# Mutating a nanobody against a four-helix bundle

The target is a four-helix bundle protein from Acidobacteriota, possibly one domain of a larger chain. The site is a mostly helical surface where hydrophobic side chains lie among arginines and acidic residues.

Target sequence: MAAPELLERTHVFALAVLRFCRRLPHSPEAREAAAQLRRAANSVRSNYRAARRGRSRAEFQAKLGIVFEEADECAGWLEYLRDGNIRHDPALVEEARALARIFAKAVKTTRANTIRLRNLPSS

Starting binder, a 122-residue nanobody: QVQLQESGGGLVQAGGSLRLSCAASGRLFIVRAMGWFRQAPGKEREFVAAVNTDSGKTYNADSVKGRFTISRDNAKNTVSLQMNSLKPEDTAVYYCAATRVFSVDDEDYDYWGQGTQVTVSS

Predicted structure:
């Protein structure tokens, strides 16, 4: 998936999470989950934007790692809300998991590129 | 950007079947899911079914599970809703919708058709 499309995808994902959280009940457990889920989803959006603006390979790699972890956390909170019988959006769970897989692959690819560059002969 | 046009609505007796179609055109590469929503008089719009345009995975509302099947024909850019075992409570205006994020929440859908009336008589 091209980088501009992924910027859009992470943005609209964060907005969808925001809307999902607005529909949650106001019980203490739902409020806590909503706060964590909103933080994680916004972190996916903001850290991916930051990764695209990074000036070094190391910064890019670090930001992608954070994006992966936060996307995975989004999936975890959505599953928690499902399994706790609070609210379930099966499509949004699938999207969070898809983003986590995308960024897991991106982290792996970036790590492989770093190893190759370290092993290149100096001229 | 994305234009949607429904067809196939009409009047049908309870127990009958009907197939709705939605033709999509425009910037389709931004669409992550397409789905069907419905609104009966005096009721809020509700989710019926959706399909992920990448994976092909589908979700149905519990109220139509086992009776309605959403399918997608990528070659023709159409999404269909096969409605079987129709009941009077299925009477509603049915809307095709498309979104940039896979969701079952109508607020996440950016593009909407005009709607097609489905009436199920007893």
């Amino acid at each position: 998936m091209a980088a501009p499309e992924l910027l859009e995808r992470t943005h609209v994902f964060a907005l969808a999470v925001l809307r999902f959280c607005r529909r949650l009940p106001h019980s203490p457990e739902a409020r806590e989950a909503a706060a964590q889920l909103r933080r994680a989803a916004n972190s996916v959006r903001s850290n991916y934007r930051a990764a695209r603006r990074g000036r070094s390979r190391a910064e890019f790699q670090a930001k992608l790692g954070i994006v992966f972890e936060e996307a995975d956390e989004c999936a975890g909170w959505l599953e928690y809300l499902r399994d706790g019988n609070i609210r379930h959006d099966p499509a949004l769970v699938e999207e969070a998991r898809a983003l986590a897989r995308i960024f897991a692959k991106a982290v792996k690819t970036t790590r492989a590129n770093t190893i190759r560059l370290r092993n290149l002969p100096s001229s | 950007q994305v234009q949607l046009q429904e067809s196939g609505g009409g009047l049908v007796q309870a127990g009958g079947s009907l197939r709705l179609s939605c033709a999509a055109s425009g910037r389709l590469f931004i669409v992550r899911a397409m789905g069907w929503f419905r609104q009966a008089p005096g009721k809020e719009r509700e989710f019926v079914a959706a399909v992920n345009t990448d994976s092909g995975k589908t979700y149905n509302a519990d109220s139509v599970k086992g009776r309605f099947t959403i399918s997608r024909d990528n070659a023709k850019n159409t999404v269909s809703l096969q409605m079987n075992s129709l009941k009077p409570e299925d009477t509603a205006v049915y809307y095709c919708a498309a979104t940039r994020v896979f969701s079952v929440d109508d607020e996440d859908y950016d593009y909407w058709g005009q709607g097609t009336q489905v009436t199920v008589s007893s």

All structures and binding effects here are computed estimates, untested by experiment. Numbering runs sequentially along each chain, with no antibody scheme. Residues belong to the binder unless marked as the target's, and CDR1, CDR2 and CDR3 are its binding loops. Each design is made from the current lead, initially the starting nanobody, and compared with it.

## Arg32Phe + Tyr59Met + Ser103Pro

After Arg32Phe + Tyr59Met + Ser103Pro, does binding go down?

Prediction: Yes, it drops sharply. In the current lead, Arg32 in CDR1 rests against target Arg9, Tyr59 in CDR2 hydrogen-bonds to the backbone of target Pro90, and Ser103 in CDR3 hydrogen-bonds to target Asp89. Methionine and proline lack hydroxyls for those bonds, but the variant cannot be placed reliably, so the cause is uncertain.

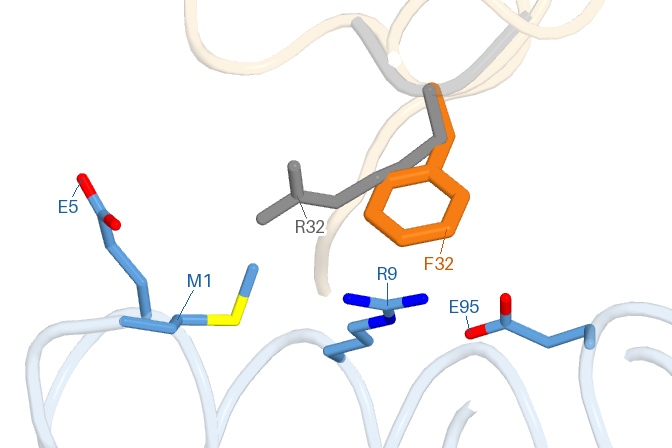
Arg32Phe laid onto the earlier pose, with the old side chain gray, the new one orange, and target Met1, Glu5, Arg9 and Glu95 blue. These views use one predicted model apiece and draw its polar contacts as dashes; a bond that most other predictions lack is treated as absent in the text.

## Tyr59His + Phe102Trp + Ser103Asp

If we make Tyr59His + Phe102Trp + Ser103Asp, does binding suffer?

Prediction: Yes, severely, and no dependable binding geometry emerges. Phe102 in CDR3 lies against target Ala91 and Glu94, where tryptophan may be too bulky. Asp103 might also repel target Asp89.

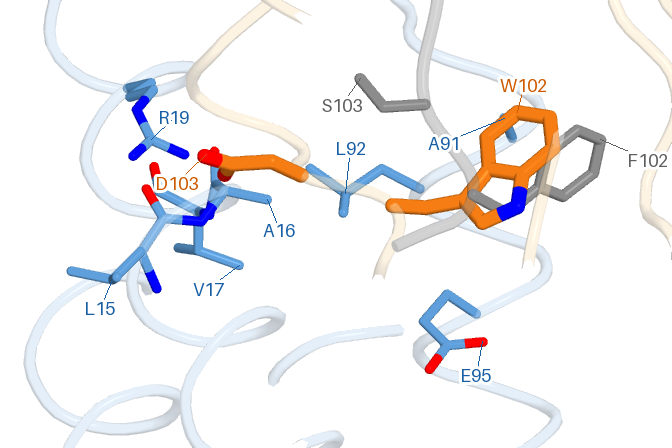
Phe102Trp + Ser103Asp laid onto the earlier pose, near target Ala16, Arg19, Ala91 and Glu95.

## Arg32Gln

Which binds more tightly, the Arg32Gln variant or the current lead?

Prediction: The current lead, by far. Arg32 sits near the like charge of target Arg9, so a neutral replacement sounds helpful. Yet the variant has no convincing placement, which the contacts do not explain.

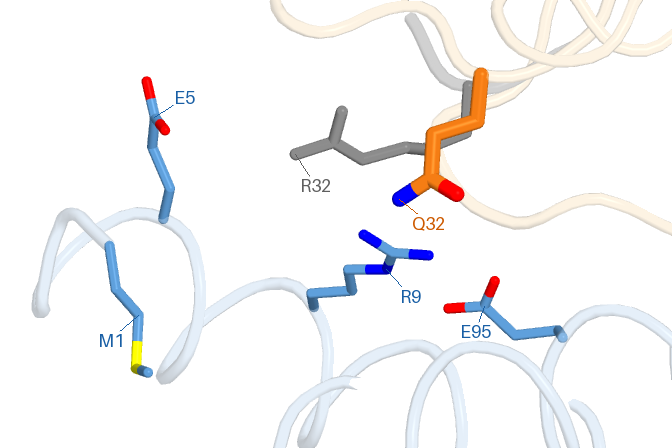
Arg32Gln with target Met1, Glu5, Arg9 and Glu95.

## Tyr59Asn + Arg100Asn + Ser103Asn

Is Tyr59Asn + Arg100Asn + Ser103Asn bad news for binding?

Prediction: Yes, very bad news, and the binder's position becomes uncertain. Arg100 in CDR3 forms a salt bridge with target Glu8 and leans on target Val12. Short, neutral asparagine cannot keep that bridge, and probably covers target Pro90 and Ala91 less well than Tyr59 does.

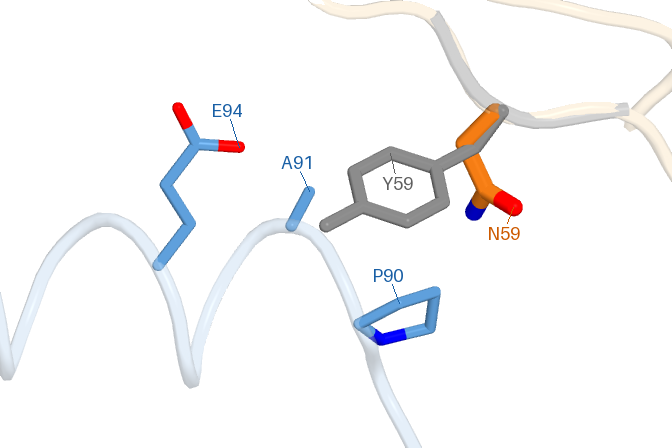
Tyr59Asn laid onto the earlier pose, beside target Pro90, Ala91 and Glu94.

## Arg32Lys + Lys57Leu + Asp105Tyr

Would Arg32Lys + Lys57Leu + Asp105Tyr strengthen the grip?

Prediction: No, it weakens greatly, leaving no trustworthy complex. Position 32 keeps its charge, but Asp105 in CDR3 gives up its salt bridge to target Arg23, and Lys57 in CDR2 loses its charge beside target Glu94. We cannot separate these effects.

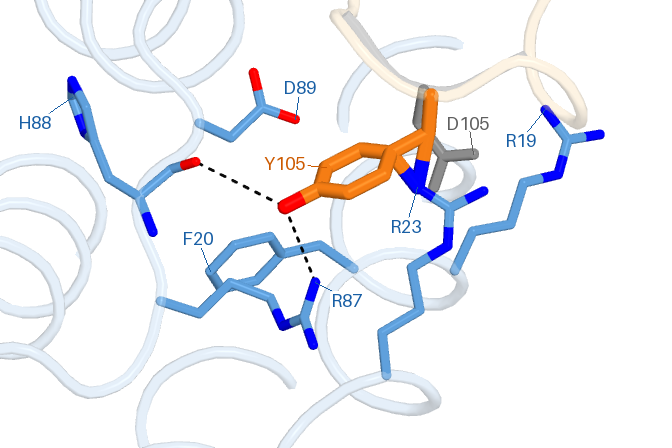
Asp105Tyr with target Arg19, Phe20, Arg23 and Asp89.

## Asn52Arg + Tyr59His + Arg100Gly

Does binding fall after Asn52Arg + Tyr59His + Arg100Gly?

Prediction: Yes, steeply, with no clear docking arrangement. Asn52 in CDR2 has no steady contact to lose. Glycine, however, removes the side chain that reaches target Glu8 and Val12, and histidine may miss the backbone of target Pro90.

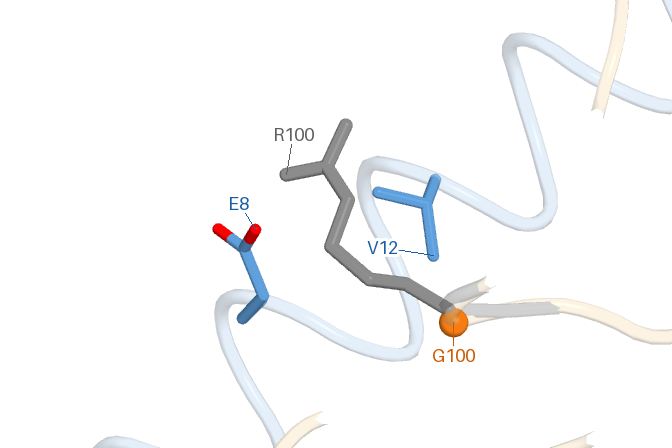
Arg100Gly laid onto the earlier pose, beside target Glu8 and Val12.

## Arg32Trp + Phe102Met + Asp108Trp

Would binding suffer with Arg32Trp + Phe102Met + Asp108Trp?

Prediction: Yes, heavily. Asp108 in CDR3 touches target Ala16 and pairs with target Arg19. Losing that salt bridge while adding bulky rings may be costly, though the modelled complex is too uncertain to tell.

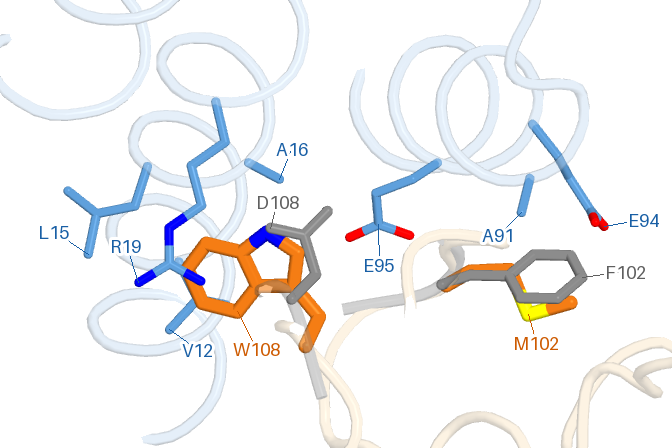
Phe102Met + Asp108Trp with target Ala16, Arg19, Ala91 and Glu94.

## Asp105Asn

Compare Asp105Asn with the current lead: which holds the target more tightly?

Prediction: The Asp105Asn variant, which becomes the current lead. The side chain stays against target Arg23, trading a salt bridge for a hydrogen bond. Since Asp106 and Glu107 already pair with that arginine, removing a charge may ease repulsion within this acidic loop.

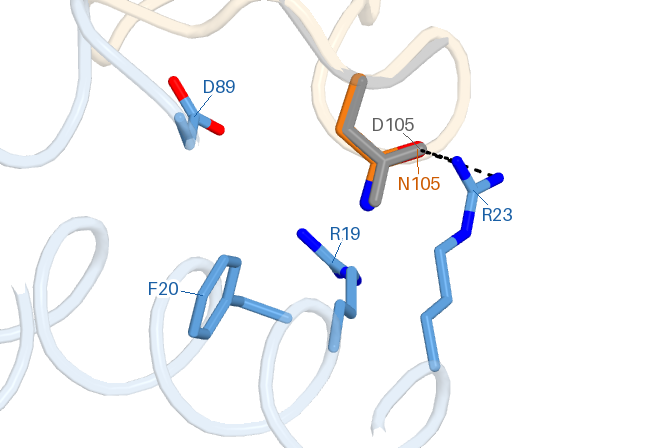
Asp105Asn with target Arg19, Phe20, Arg23 and Asp89.

## Phe102Leu

Is Phe102Leu bad news for binding?

Prediction: No, it is very good news, and we carry it forward. Leucine keeps the contacts with target Ala91 and Glu94 and adds target Glu95. Val101 now reaches target Phe13 and Glu95, and Ser103 regains its starting hydrogen bond to target Asp89, while Arg32 loses a contact with target Met1. Removing the ring may let CDR3 settle closer.

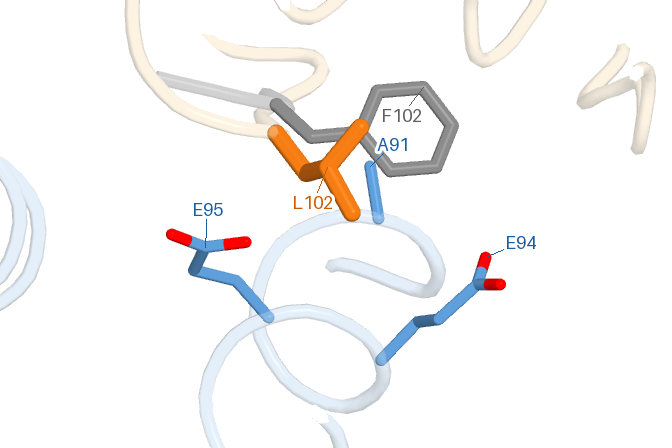
Phe102Leu with target Ala91, Glu94 and Glu95.

## Arg32Tyr

Would Arg32Tyr tighten the grip?

Prediction: No, it loosens greatly. Tyrosine still lies against target Arg9 and removes the apparent charge conflict. As with glutamine, the contacts leave the loss unexplained.

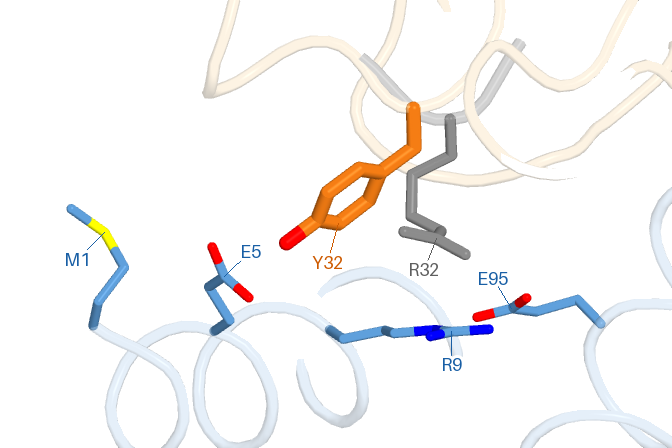
Arg32Tyr with target Met1, Glu5, Arg9 and Glu95.

## Ile30Arg + Leu102Asn + Ser103Thr

After Ile30Arg + Leu102Asn + Ser103Thr, does binding go down?

Prediction: No, it goes up, and this design becomes the current lead. Where Ile30 in CDR1 has no steady partner, arginine forms a salt bridge with target Glu8. Asn102 stays against target Ala91 and Glu95, hydrogen-bonds to that alanine's backbone, and bonds backbone to backbone with target Leu92. Thr103 keeps the hydrogen bond to target Asp89.

Elsewhere, Glu107 settles against target Arg23, while Val101 leaves target Phe13 and Glu95. The new polar contacts plausibly outweigh the losses, but no single mutation can take the credit.

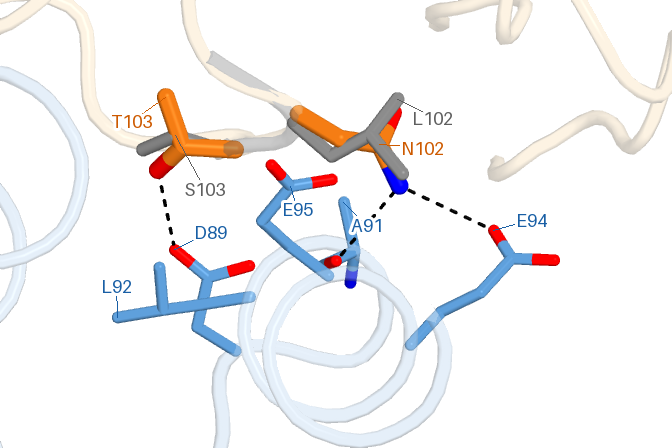
Leu102Asn + Ser103Thr with target Asp89, Ala91, Leu92 and Glu95.

## Phe29Trp

If we make Phe29Trp, does binding suffer?

Prediction: No, it holds about steady, and the current lead stays. Phe29 in CDR1 only grazes target Glu5. Tryptophan makes fuller contact, but a larger ring against a charged side chain apparently adds little.

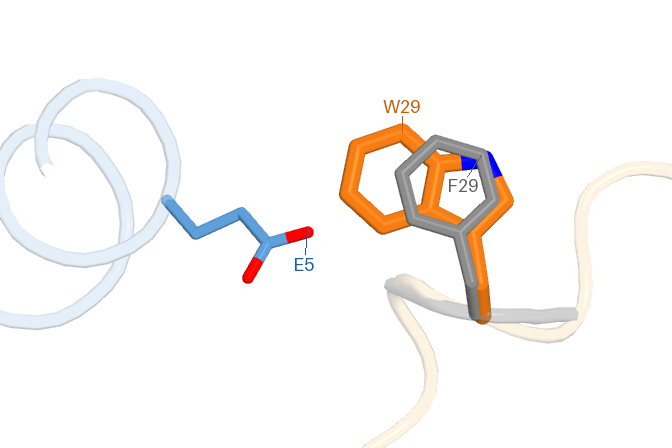
Phe29Trp beside target Glu5.

## Arg32Leu + Val101Ile + Val104Tyr

Which binds more tightly, Arg32Leu + Val101Ile + Val104Tyr or the current lead?

Prediction: The current lead, by a wide margin. In CDR3, Ile101 adds contacts with target Phe13 and Glu95, and Tyr104 with target Ala91. However, Leu32 misses target Met1, and Asn102 loses its hydrogen bonds to target Ala91 and Leu92. Extra bulk may displace the loop, or replacing Arg32 may suffice to explain the drop.

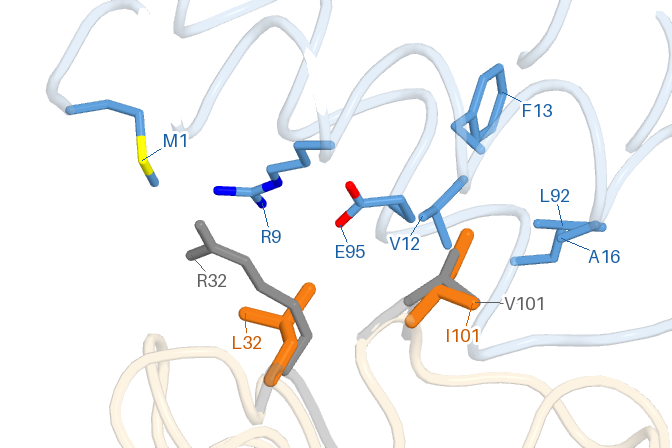
Val101Ile + Arg32Leu with target Arg9, Val12, Phe13, Ala16 and Glu95.

## Phe29Asn + Arg32Leu + Thr103His

Is Phe29Asn + Arg32Leu + Thr103His bad news for binding?

Prediction: Yes, the loss is large. Asn29 still only brushes target Glu5, and Leu32 again misses target Met1. His103 touches target Leu92 instead of bonding to target Asp89, and Asp106 loses its salt bridge to target Arg23. Both CDR1 and CDR3 could contribute.

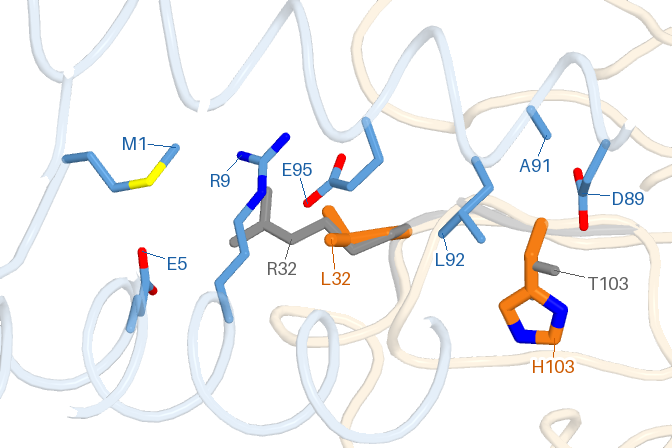
Thr103His + Arg32Leu with target Met1, Arg9, Asp89 and Leu92.

## Tyr59Leu

Would Tyr59Leu strengthen the grip?

Prediction: No, it weakens it. Tyrosine spans target Pro90 and Ala91, whereas leucine reaches only the proline. Val104 also loses its packing against target Pro90, as does Glu107 against target Arg23. The broad ring may both cover this patch and support CDR3.

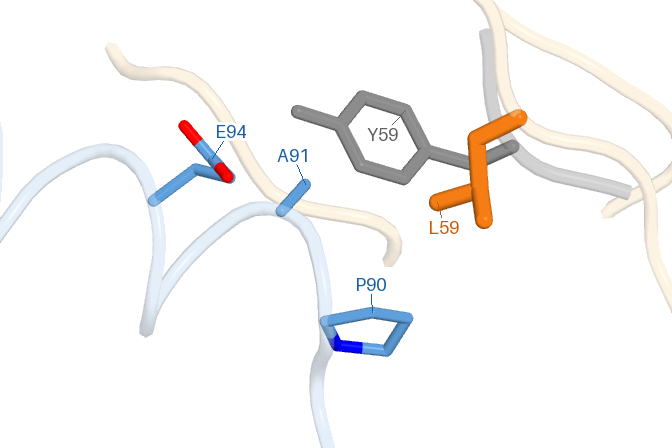
Tyr59Leu with target Pro90, Ala91 and Glu94.

## Ser55Ile

Does binding drop after Ser55Ile?

Prediction: No, it stays about level, and the mutation is not kept. Ser55 in CDR2 has no lasting contact, while isoleucine meets target Glu94 and Val101 regains target Glu95. Hydrophobic contact with these charged residues seems to add little here.

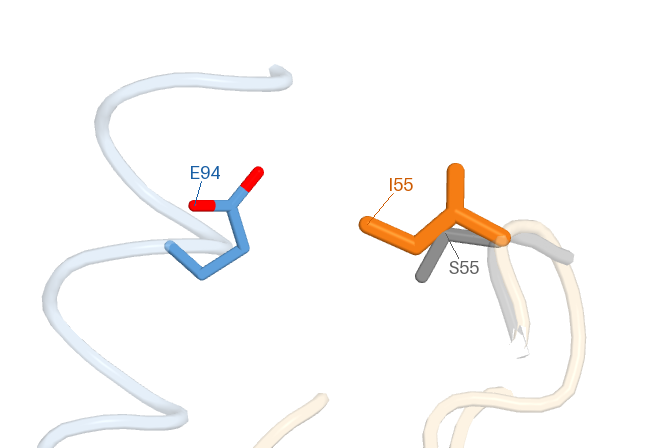
Ser55Ile beside target Glu94.

## Thr103Leu + Asn105Tyr + Asp106Tyr

Would binding suffer with Thr103Leu + Asn105Tyr + Asp106Tyr?

Prediction: Yes, drastically, and the binder finds no reliable seat. Asn105 by now only skims the surface around target Arg23. Leucine cannot make the side-chain hydrogen bond to target Asp89, nor can Tyr106 form the salt bridge to target Arg23. Those losses, the added bulk, or both may be responsible.

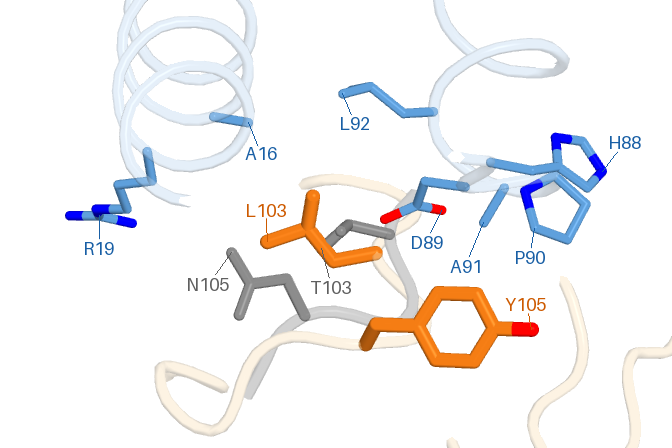
Asn105Tyr + Thr103Leu with target Arg19, Asp89, Pro90 and Leu92.

## What this target wants from a binder

The best design carries Ile30Arg + Phe102Asn + Ser103Thr + Asp105Asn. It is predicted to bind far better than the start, with a confidently modelled interface.

Final sequence: QVQLQESGGGLVQAGGSLRLSCAASGRLFRVRAMGWFRQAPGKEREFVAAVNTDSGKTYNADSVKGRFTISRDNAKNTVSLQMNSLKPEDTAVYYCAATRVNTVNDEDYDYWGQGTQVTVSS

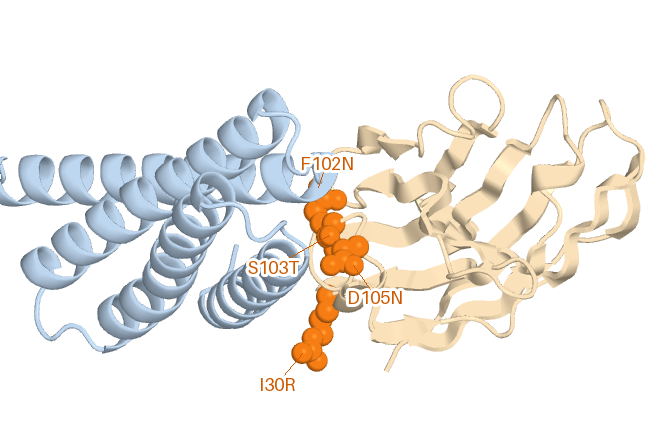
The final complex, with the target pale blue, the binder pale orange, and side chains that differ from the start as orange spheres.

The predictions favor an interface carried mainly by CDR3, with complementary charges around compact side chains. Arg30 and Arg100 pair with target Glu8, Asp106 and Glu107 with target Arg23, and Asp108 with target Arg19. Position 105 does better with neutral asparagine than with aspartate.

For packing, the favored design has Val101 over target Val12 and Ala16, Val104 against target Asp89 and Pro90, Lys57 beside target Glu94, and the Tyr59 ring across target Pro90 and Ala91. At 102, leucine is strongly preferred to phenylalanine, and asparagine, tested only in combination, offers hydrogen bonds to the target backbone. At 103, a small hydroxyl side chain suits target Asp89.

The predictions also favor keeping Arg32 despite its like-charged neighbour, since every design replacing it fares far worse. They caution against adding bulk to CDR3 or removing the charges at 100, 106 and 108, although that evidence comes from combined mutations. Extra hydrophobic contact at 29 or 55 brings no clear predicted gain.